Q: How can a small protein grip a site where aromatic rings, which favor being covered, lie among charged groups that favor water?

A: In general, it needs nonpolar surface for the rings and polar partners for the charges. Here the site is formed mostly by strands of a YopX protein domain-containing protein from Schleiferilactobacillus perolens. All structures and outcomes discussed are computed predictions, plausible but unconfirmed by measurement.

Q: The target sequence is: MKHEIKFRAWLPEDKIMRKVDKIHLSGRAIETVDHHWDYMALVELMQYAGMHDKNGTDIYDGDIVRSEPTTPGDSDAMIGVVTFLEGSWIINDPRERIAEPLFNETKSMTVIGNVYENPELMEGARNE

The starting design, an 83-residue minibinder, is: MIERIRRLAEKAQAGEITEDDKEEIQEILDELRRRLEENPPPSPDEEISEHQLKLVSLMRLLFRIRDGEGPEEAARRVLRILQ

Predicted structure:
């Protein structure tokens, strides 16, 4: 089974999301596809989860997705943050205290944002 | 090197960056990266030095000037760092 490995990085100082081209493990640094260089400690690195949403959009760590049943009338839709936890990818909504597997053939996913560019989508969900 | 960066930032503020200037920016970016790589970052528990933070900040802003991503604003930030 092939597993594509790719990353994106949020650069907090610049408030910009960039695609990662190279990761220097011993140097603890990254390079973006547009030739930025930065220390890993100064960016938020996010891994591709290995899945596309229904529109063909790649799903990454930190993405906010809407998960809807493919069969009408099943469960309600949920919105949550894509997270890698305890060896697996999940969709986590701490506001509703719901976590579901990201990979689920009974569900259809739509990426609606991410926690860095769209924090308002999870506004009030955590630690109130 | 600082005087070269200052002159390029002043040109960027004036909207006068040429293709030759972008090549000079790239040469400066390569040198800044070399300096940072010669002094690899501390382990995750160690703080990055003020000097290293300054160099990384200059690199980020010089990339923006080279690429035309808000170059006048990036140039103002470069000049503040170099004060």
């Amino acid at each position: 089974m092939k597993h594509e490995i790719k990353f994106r990085a949020w650069l907090p100082e610049d408030k910009i999301m960039r695609k990662v081209d190279k990761i220097h493990l011993s140097g603890r640094a990254i390079e973006t596809v547009d030739h930025h260089w930065d220390y890993m400690a100064l960016v938020e690195l996010m891994q591709y989860a290995g899945m596309h949403d229904k529109n063909g959009t790649d799903i990454y760590d930190g993405d906010i997705v809407r998960s809807e049943p493919t069969t009408p009338g099943d469960s309600d839709a949920m919105i949550g943050v894509v997270t890698f936890l305890e060896g697996s990818w999940i969709i986590n909504d701490p506001r509703e205290r719901i976590a579901e597997p990201l990979f689920n053939e009974t569900k259809s996913m739509t990426v609606i944002g991410n926690v860095y560019e769209n924090p308002e989508l999870m506004e009030g969900a955590r630690n109130e | 090197m600082i005087e070269r960066i200052r002159r390029l930032a002043e040109k960027a503020q004036a909207g006068e960056i040429t293709e030759d200037d972008k090549e000079e920016i790239q040469e400066i970016l390569d040198e800044l990266r070399r300096r940072l790589e010669e002094n690899p970052p501390p382990s995750p528990d160690e703080e990055i030095s003020e000097h290293q933070l300054k160099l990384v900040s200059l690199m980020r802003l010089l990339f923006r000037i080279r690429d035309g991503e808000g170059p006048e604003e990036a140039a103002r930030r470069v000049l503040r760092i170099l004060q």

Would F63Q strengthen the binder's grip?

A: No, predicted binding stays roughly where it was. Phe63, in binder helix 3, rests against target His35 and His36. Glutamine keeps touching His36 and hydrogen bonds to it and to the backbone of target Trp37. Polar bonds apparently make up for lost ring contact, and the start remains the working design.

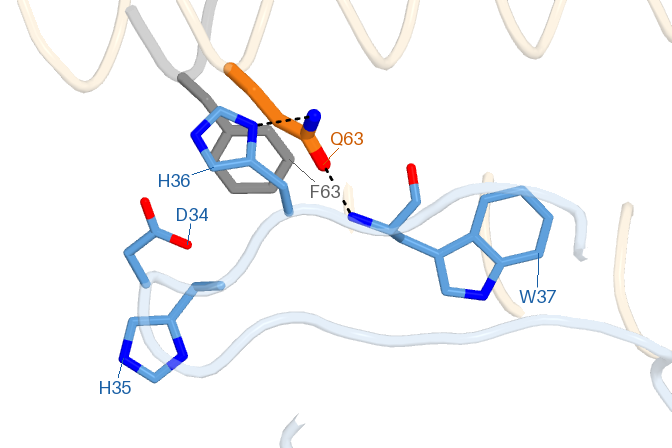
F63Q is shown near target His35, His36 and Trp37, with the old side chain gray, the new one orange and target residues blue. Each close-up shows one of several predicted models, with close polar atoms joined by dashes; some don't hold up in repeat predictions, and the text doesn't count them.

Q: Does I48V+F63M strengthen binding?

A: No, modelled binding stays about the same. In a binder loop, the smaller Val48 meets target Tyr39 and Leu42 as isoleucine does. Met63 only grazes the two target histidines, and binder Glu69 loses its salt bridge to target Arg18. New contacts from binder Glu37 and Pro40 may compensate. Neither edit is kept.

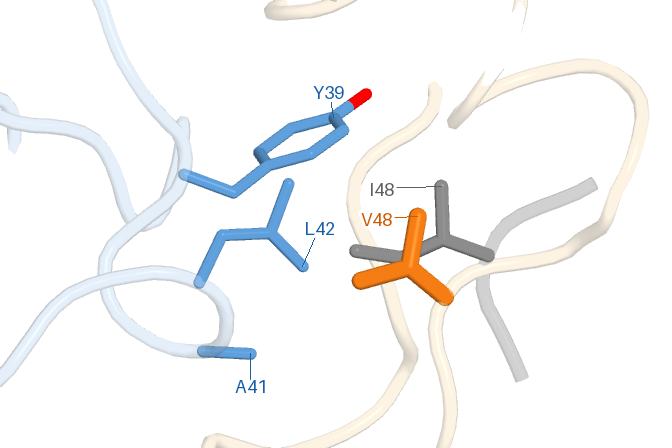
I48V is shown with target Tyr39, Ala41 and Leu42.

Q: Is binding enhanced in the E46A+S49E+L61K+F63Q mutant?

A: Yes, it is predicted to be enhanced, and this becomes the working design. In helix 3, Leu61 has no stable partner, whereas Lys61 forms a salt bridge with target Glu13. Gln63 again makes its hydrogen bonds, while loop positions 46 and 49 have no lasting contact before or after. Since F63Q alone is neutral, the new charge pair is a plausible cause, but no mutant isolates it.

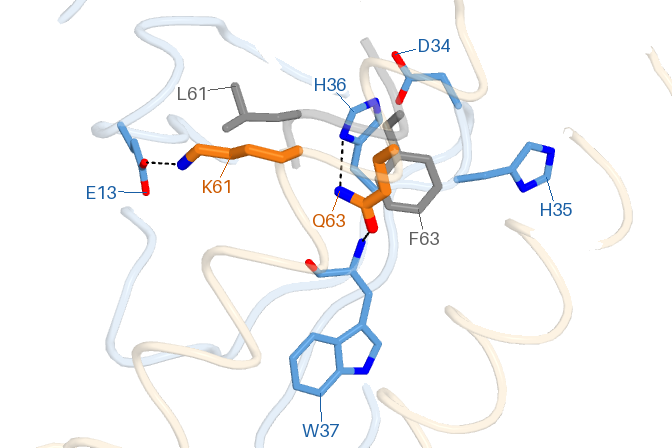
F63Q and L61K are shown with target Glu13, His36 and Trp37.

Q: What affinity change is expected for E37W+P41E?

A: A decrease is expected, so both edits are dropped. In helix 2, binder Glu37 hydrogen bonds to target Trp37; the incoming tryptophan touches that ring but loses the bond. In the loop, Pro41 lies against target Tyr39, whereas glutamate only brushes target Gly27. Binder Arg33 also loses its salt bridge to target Glu31. Any of these losses could contribute.

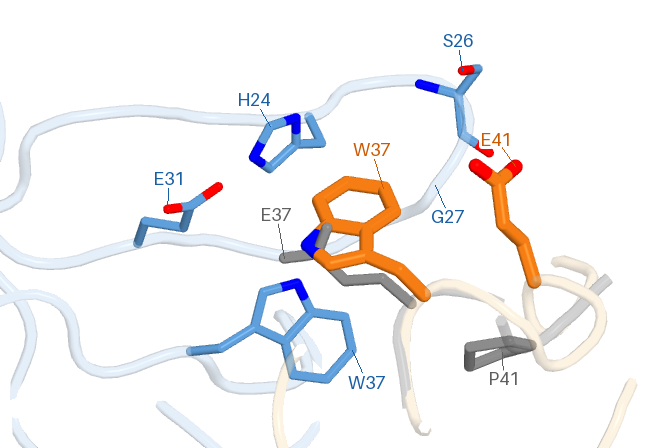
E37W and P41E are shown near target His24, Gly27, Glu31 and Trp37, with the old binder laid onto the new pose.

Q: Is R33Y+E37K+P44M+L53I bad news for binding?

A: Yes, predicted binding is far weaker, and the mutant is discarded. It removes the charge that pairs binder Arg33 with target Glu31 and reverses that of binder Glu37. It also alters binder Leu53, which touches target Leu42, and the lightly engaged Pro44. No reliable bound arrangement emerges, so there are no new contacts to explain the loss.

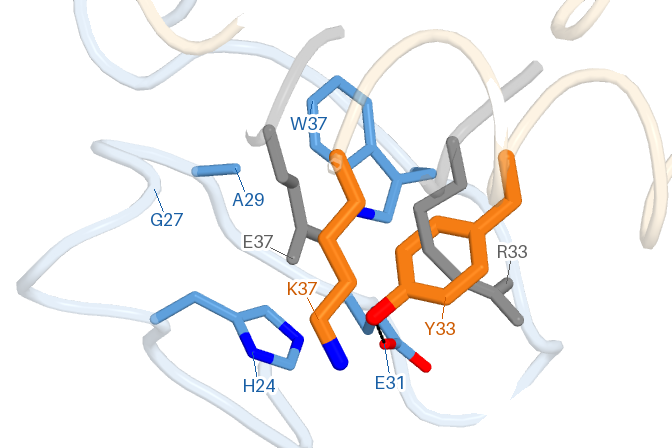
R33Y and E37K are shown with target His24, Glu31 and Trp37.

Q: Would I48V+V56T+R60I+D67K tighten the grip?

A: No, the modelled grip weakens greatly, and the working design stands. Arg60 in helix 3 pairs with target Asp38; isoleucine loses that bridge and puts a nonpolar group against target Asp14. Thr56 brings a hydroxyl to target Tyr39 and Leu42, where valine offers only hydrocarbon. Lys67 trades a hydrogen bond with target His36 for one to the backbone of target Asp34, while Val48 keeps the old contacts. Mismatched polarity at binder positions 56 and 60 is a reasonable suspicion.

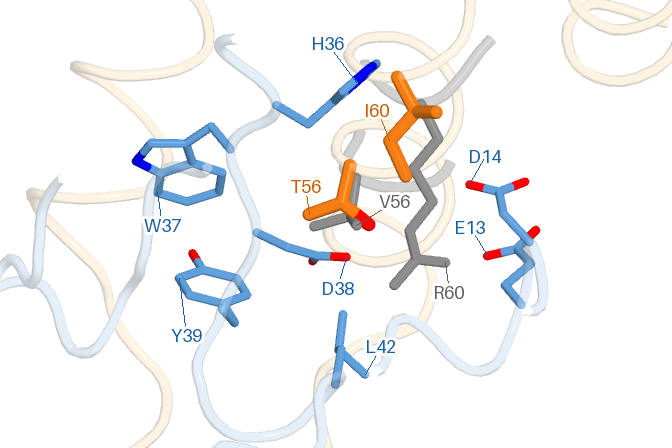
V56T and R60I are shown with target Asp14, Asp38, Tyr39 and Leu42.

Q: Does Q63H strengthen binding?

A: No, computed binding gets weaker, so Gln63 stays. Histidine touches target His35 and His36 and bonds to the His35 backbone, but gives up glutamine's bonds to target His36 and the Trp37 backbone. Phenylalanine does about as well as glutamine here, so a ring is tolerated. Histidine may offer neither the former's nonpolar surface nor the latter's bonding geometry.

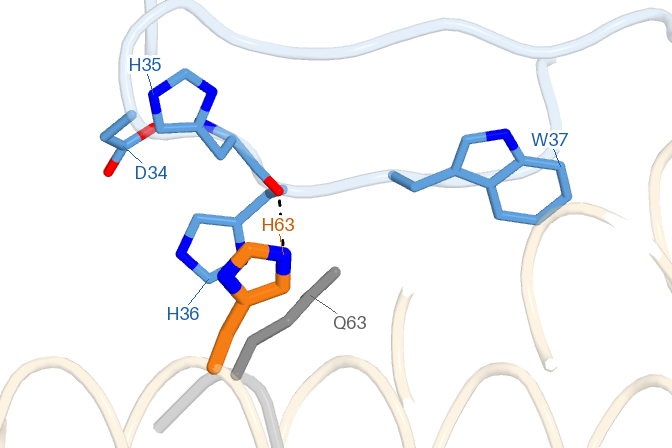
Q63H is shown with target His35, His36 and Trp37.

Q: Is binding enhanced by P41Q?

A: No, it is essentially unaltered in the prediction, and Pro41 stays. This loop position exchanges contact with target Tyr39 for contact with target Arg28, including a hydrogen bond from the binder backbone. Binder Leu36 loses its backbone bond to Tyr39, so gains and losses may cancel.

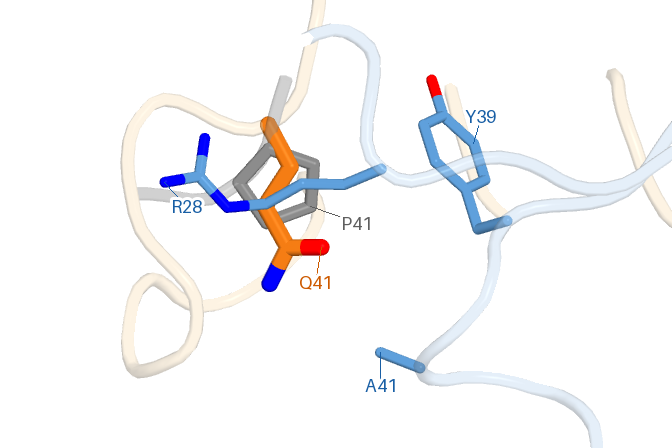
P41Q is shown with target Arg28, Tyr39 and Ala41.

Q: What is the expected affinity change for L36F?

A: An increase is predicted, and Phe36 joins the working design. Both side chains reach from helix 2 to target Trp37 and Tyr39, but the broader aromatic ring probably fits that pair better. Elsewhere, binder Ser57 gains a hydrogen bond to target Glu13 and binder Lys61 a salt bridge to target Asp14, while binder Glu37 loses its bond to target Trp37.

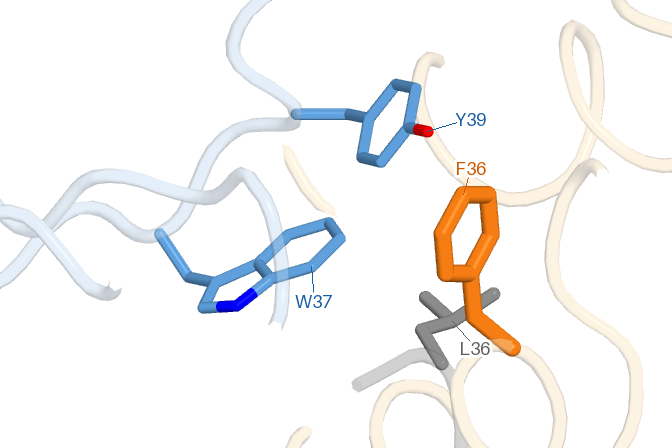
L36F is shown with target Trp37 and Tyr39.

Q: Does R66L spell trouble for binding?

A: Yes, predicted binding falls sharply, so Arg66 is retained. From helix 3, the arginine lies against target His35 and hydrogen bonds to its backbone. A leucine side chain cannot make that bond, which may explain the loss, though this mutant cannot be placed on the target with confidence.

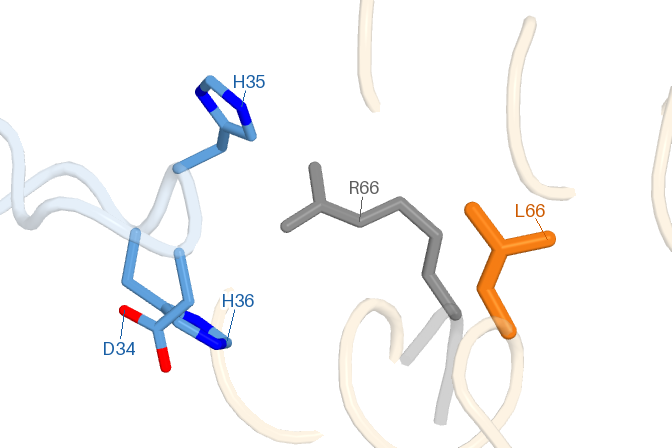
R66L is shown with target Asp34, His35 and His36.

Q: Would E69N strengthen the hold on the target?

A: No, the modelled hold hardly changes, and the edit is left out. Binder Glu69, in a loop, pairs with target Arg18 but also sits near the negative target Asp34. Asparagine merely skims target Asp14. Removing an attraction and a repulsion together may leave the balance even.

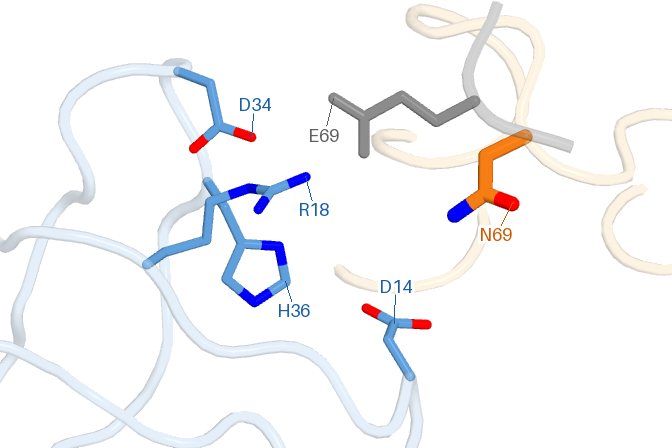
E69N is shown with target Asp14, Arg18 and Asp34.

Q: Does R33V+P42Q+S43I+S57Y make binding stronger?

A: No, computed binding gets much weaker, and nothing is carried forward. Val33 still touches target Trp37 but cannot form arginine's salt bridge with target Glu31. Tyr57 leans on target Glu13 without serine's hydrogen bond, and loop positions 42 and 43 make little contact either way. Binder Gln63 also loses its bond to target His36. The missing salt bridge is a likely contributor, though the edits are not separated.

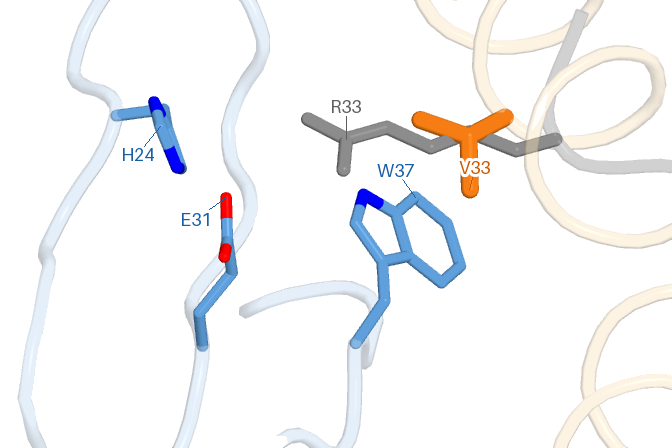
R33V is shown with target His24, Glu31 and Trp37.

Q: Is binding enhanced in the F36M+E37R+R64Q+D67E mutant?

A: No, it is predicted to be diminished, so the working design is unchanged. The binder sits differently, with its new Arg37 pairing with target Glu13. Met36 keeps contact with target Tyr39 but loses target Trp37. In helix 3, Gln64 gives up a salt bridge to target Asp14, and Glu67 a hydrogen bond to target His36. The new charge pair apparently cannot repay those losses.

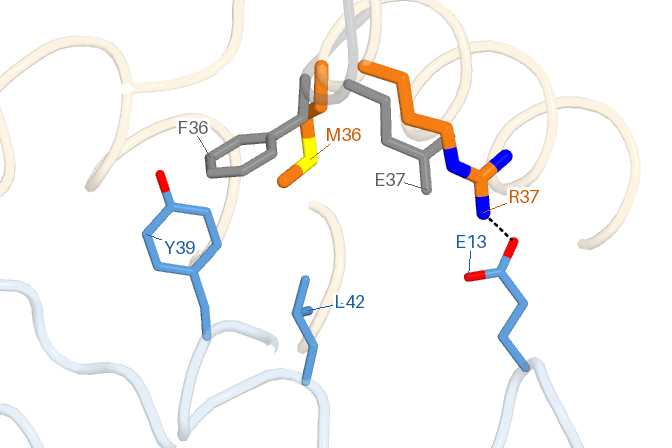
F36M and E37R are shown near target Glu13, Tyr39 and Leu42, with the old binder laid onto the new pose.

Q: How is affinity expected to change with S57L+M59V?

A: It is expected to rise, and both helix 3 edits enter the working design. Leu57 loses serine's hydrogen bond to target Glu13, and Val59 touches target Trp37 as methionine does, so these contacts do not explain the gain. Neighbors may settle better: binder Val56 gains contact with target Tyr39, while binder Arg60 leaves Glu13 to touch target Leu11 and pair with target Asp14.

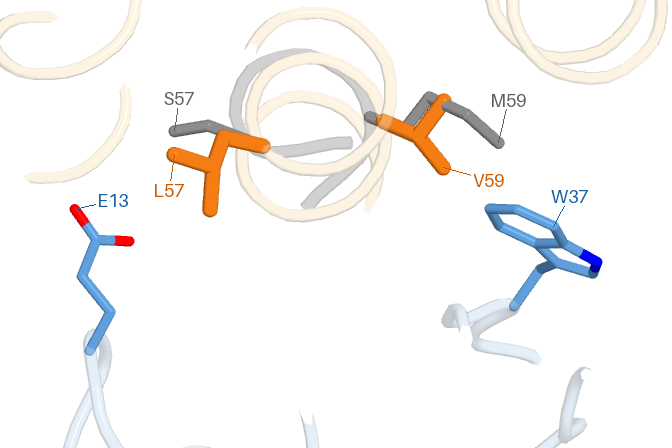
M59V and S57L are shown with target Glu13 and Trp37.

Q: Is P44L+V56T+Q63R+R66T bad news for the grip?

A: Yes, the predicted grip is far weaker, and the edits are dropped. In the working design, Pro44 touches target Arg28, Val56 nestles against target Trp37, Tyr39 and Leu42, and binder Gln63 and Arg66 bond to the target backbone. The mutant has no dependable placement to inspect. Losing Arg66 could suffice, judging by R66L, but the other edits may add to the damage.

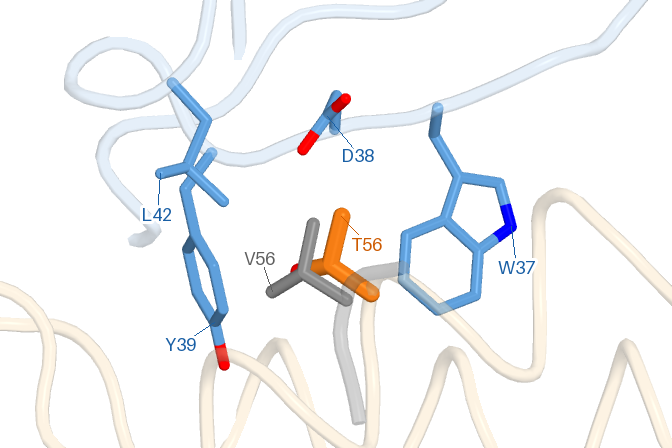
V56T is shown with target Trp37, Tyr39 and Leu42.

Q: Would R77N strengthen binding?

A: No, modelled binding stays about level, and Arg77 remains. From helix 4, it forms a salt bridge with target Glu13 and bonds to that residue's backbone, while asparagine makes no lasting contact. Those interactions apparently add little, perhaps because water competes for them.

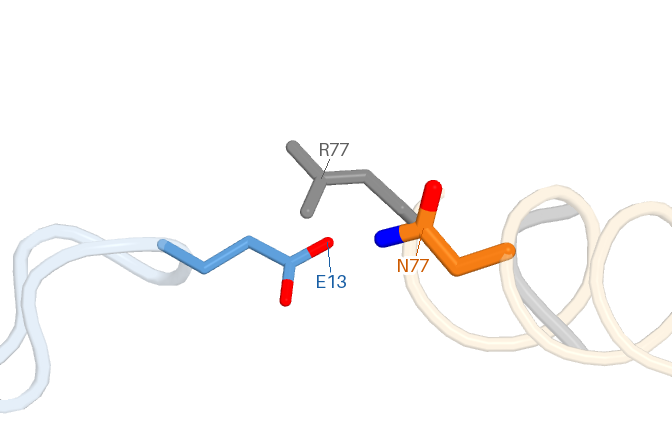
R77N is shown with target Glu13.

Q: Which design comes out best overall?

A: The one carrying L36F+E46A+S49E+S57L+M59V+L61K+F63Q, which has a confidently modelled interface and is predicted to bind far better than the start. Its sequence is: MIERIRRLAEKAQAGEITEDDKEEIQEILDELRRRFEENPPPSPDAEIEEHQLKLVLLVRKLQRIRDGEGPEEAARRVLRILQ

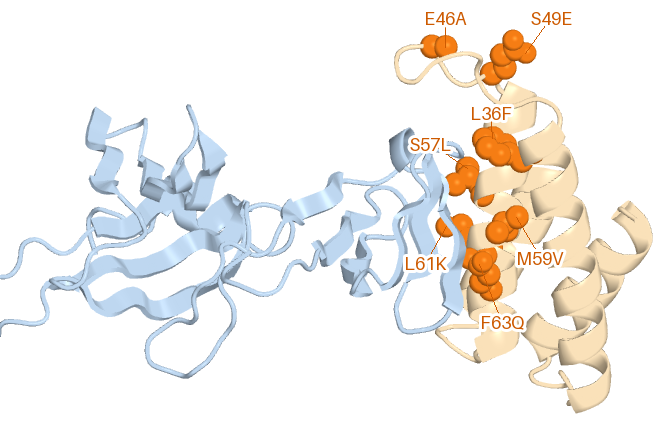
The whole final complex is shown with the target pale blue, the binder pale orange and side chains that differ from the start as orange spheres.

Q: What does this target want from a binder?

A: The predictions favor nonpolar cover over target Trp37, Tyr39 and Leu42. An aromatic ring at binder position 36 has the clearest support, accompanied by aliphatic side chains at 53, 56 and 59. Along target His35 to Trp37, they favor binder Arg66 as a hydrogen bond donor, and glutamine over histidine at 63, where phenylalanine also serves in the starting design.

They also favor positive charges facing the target's acids: binder Arg33 for Glu31, binder Arg60 for Asp14 and Asp38, and binder Lys61 and Arg64 for Asp14, although that evidence comes from combined edits. The binder's charges at 69 and 77 each appear dispensable. The changes to avoid are replacing Arg66 and, less certainly, removing the charge at 33 or 60 or making position 56 polar.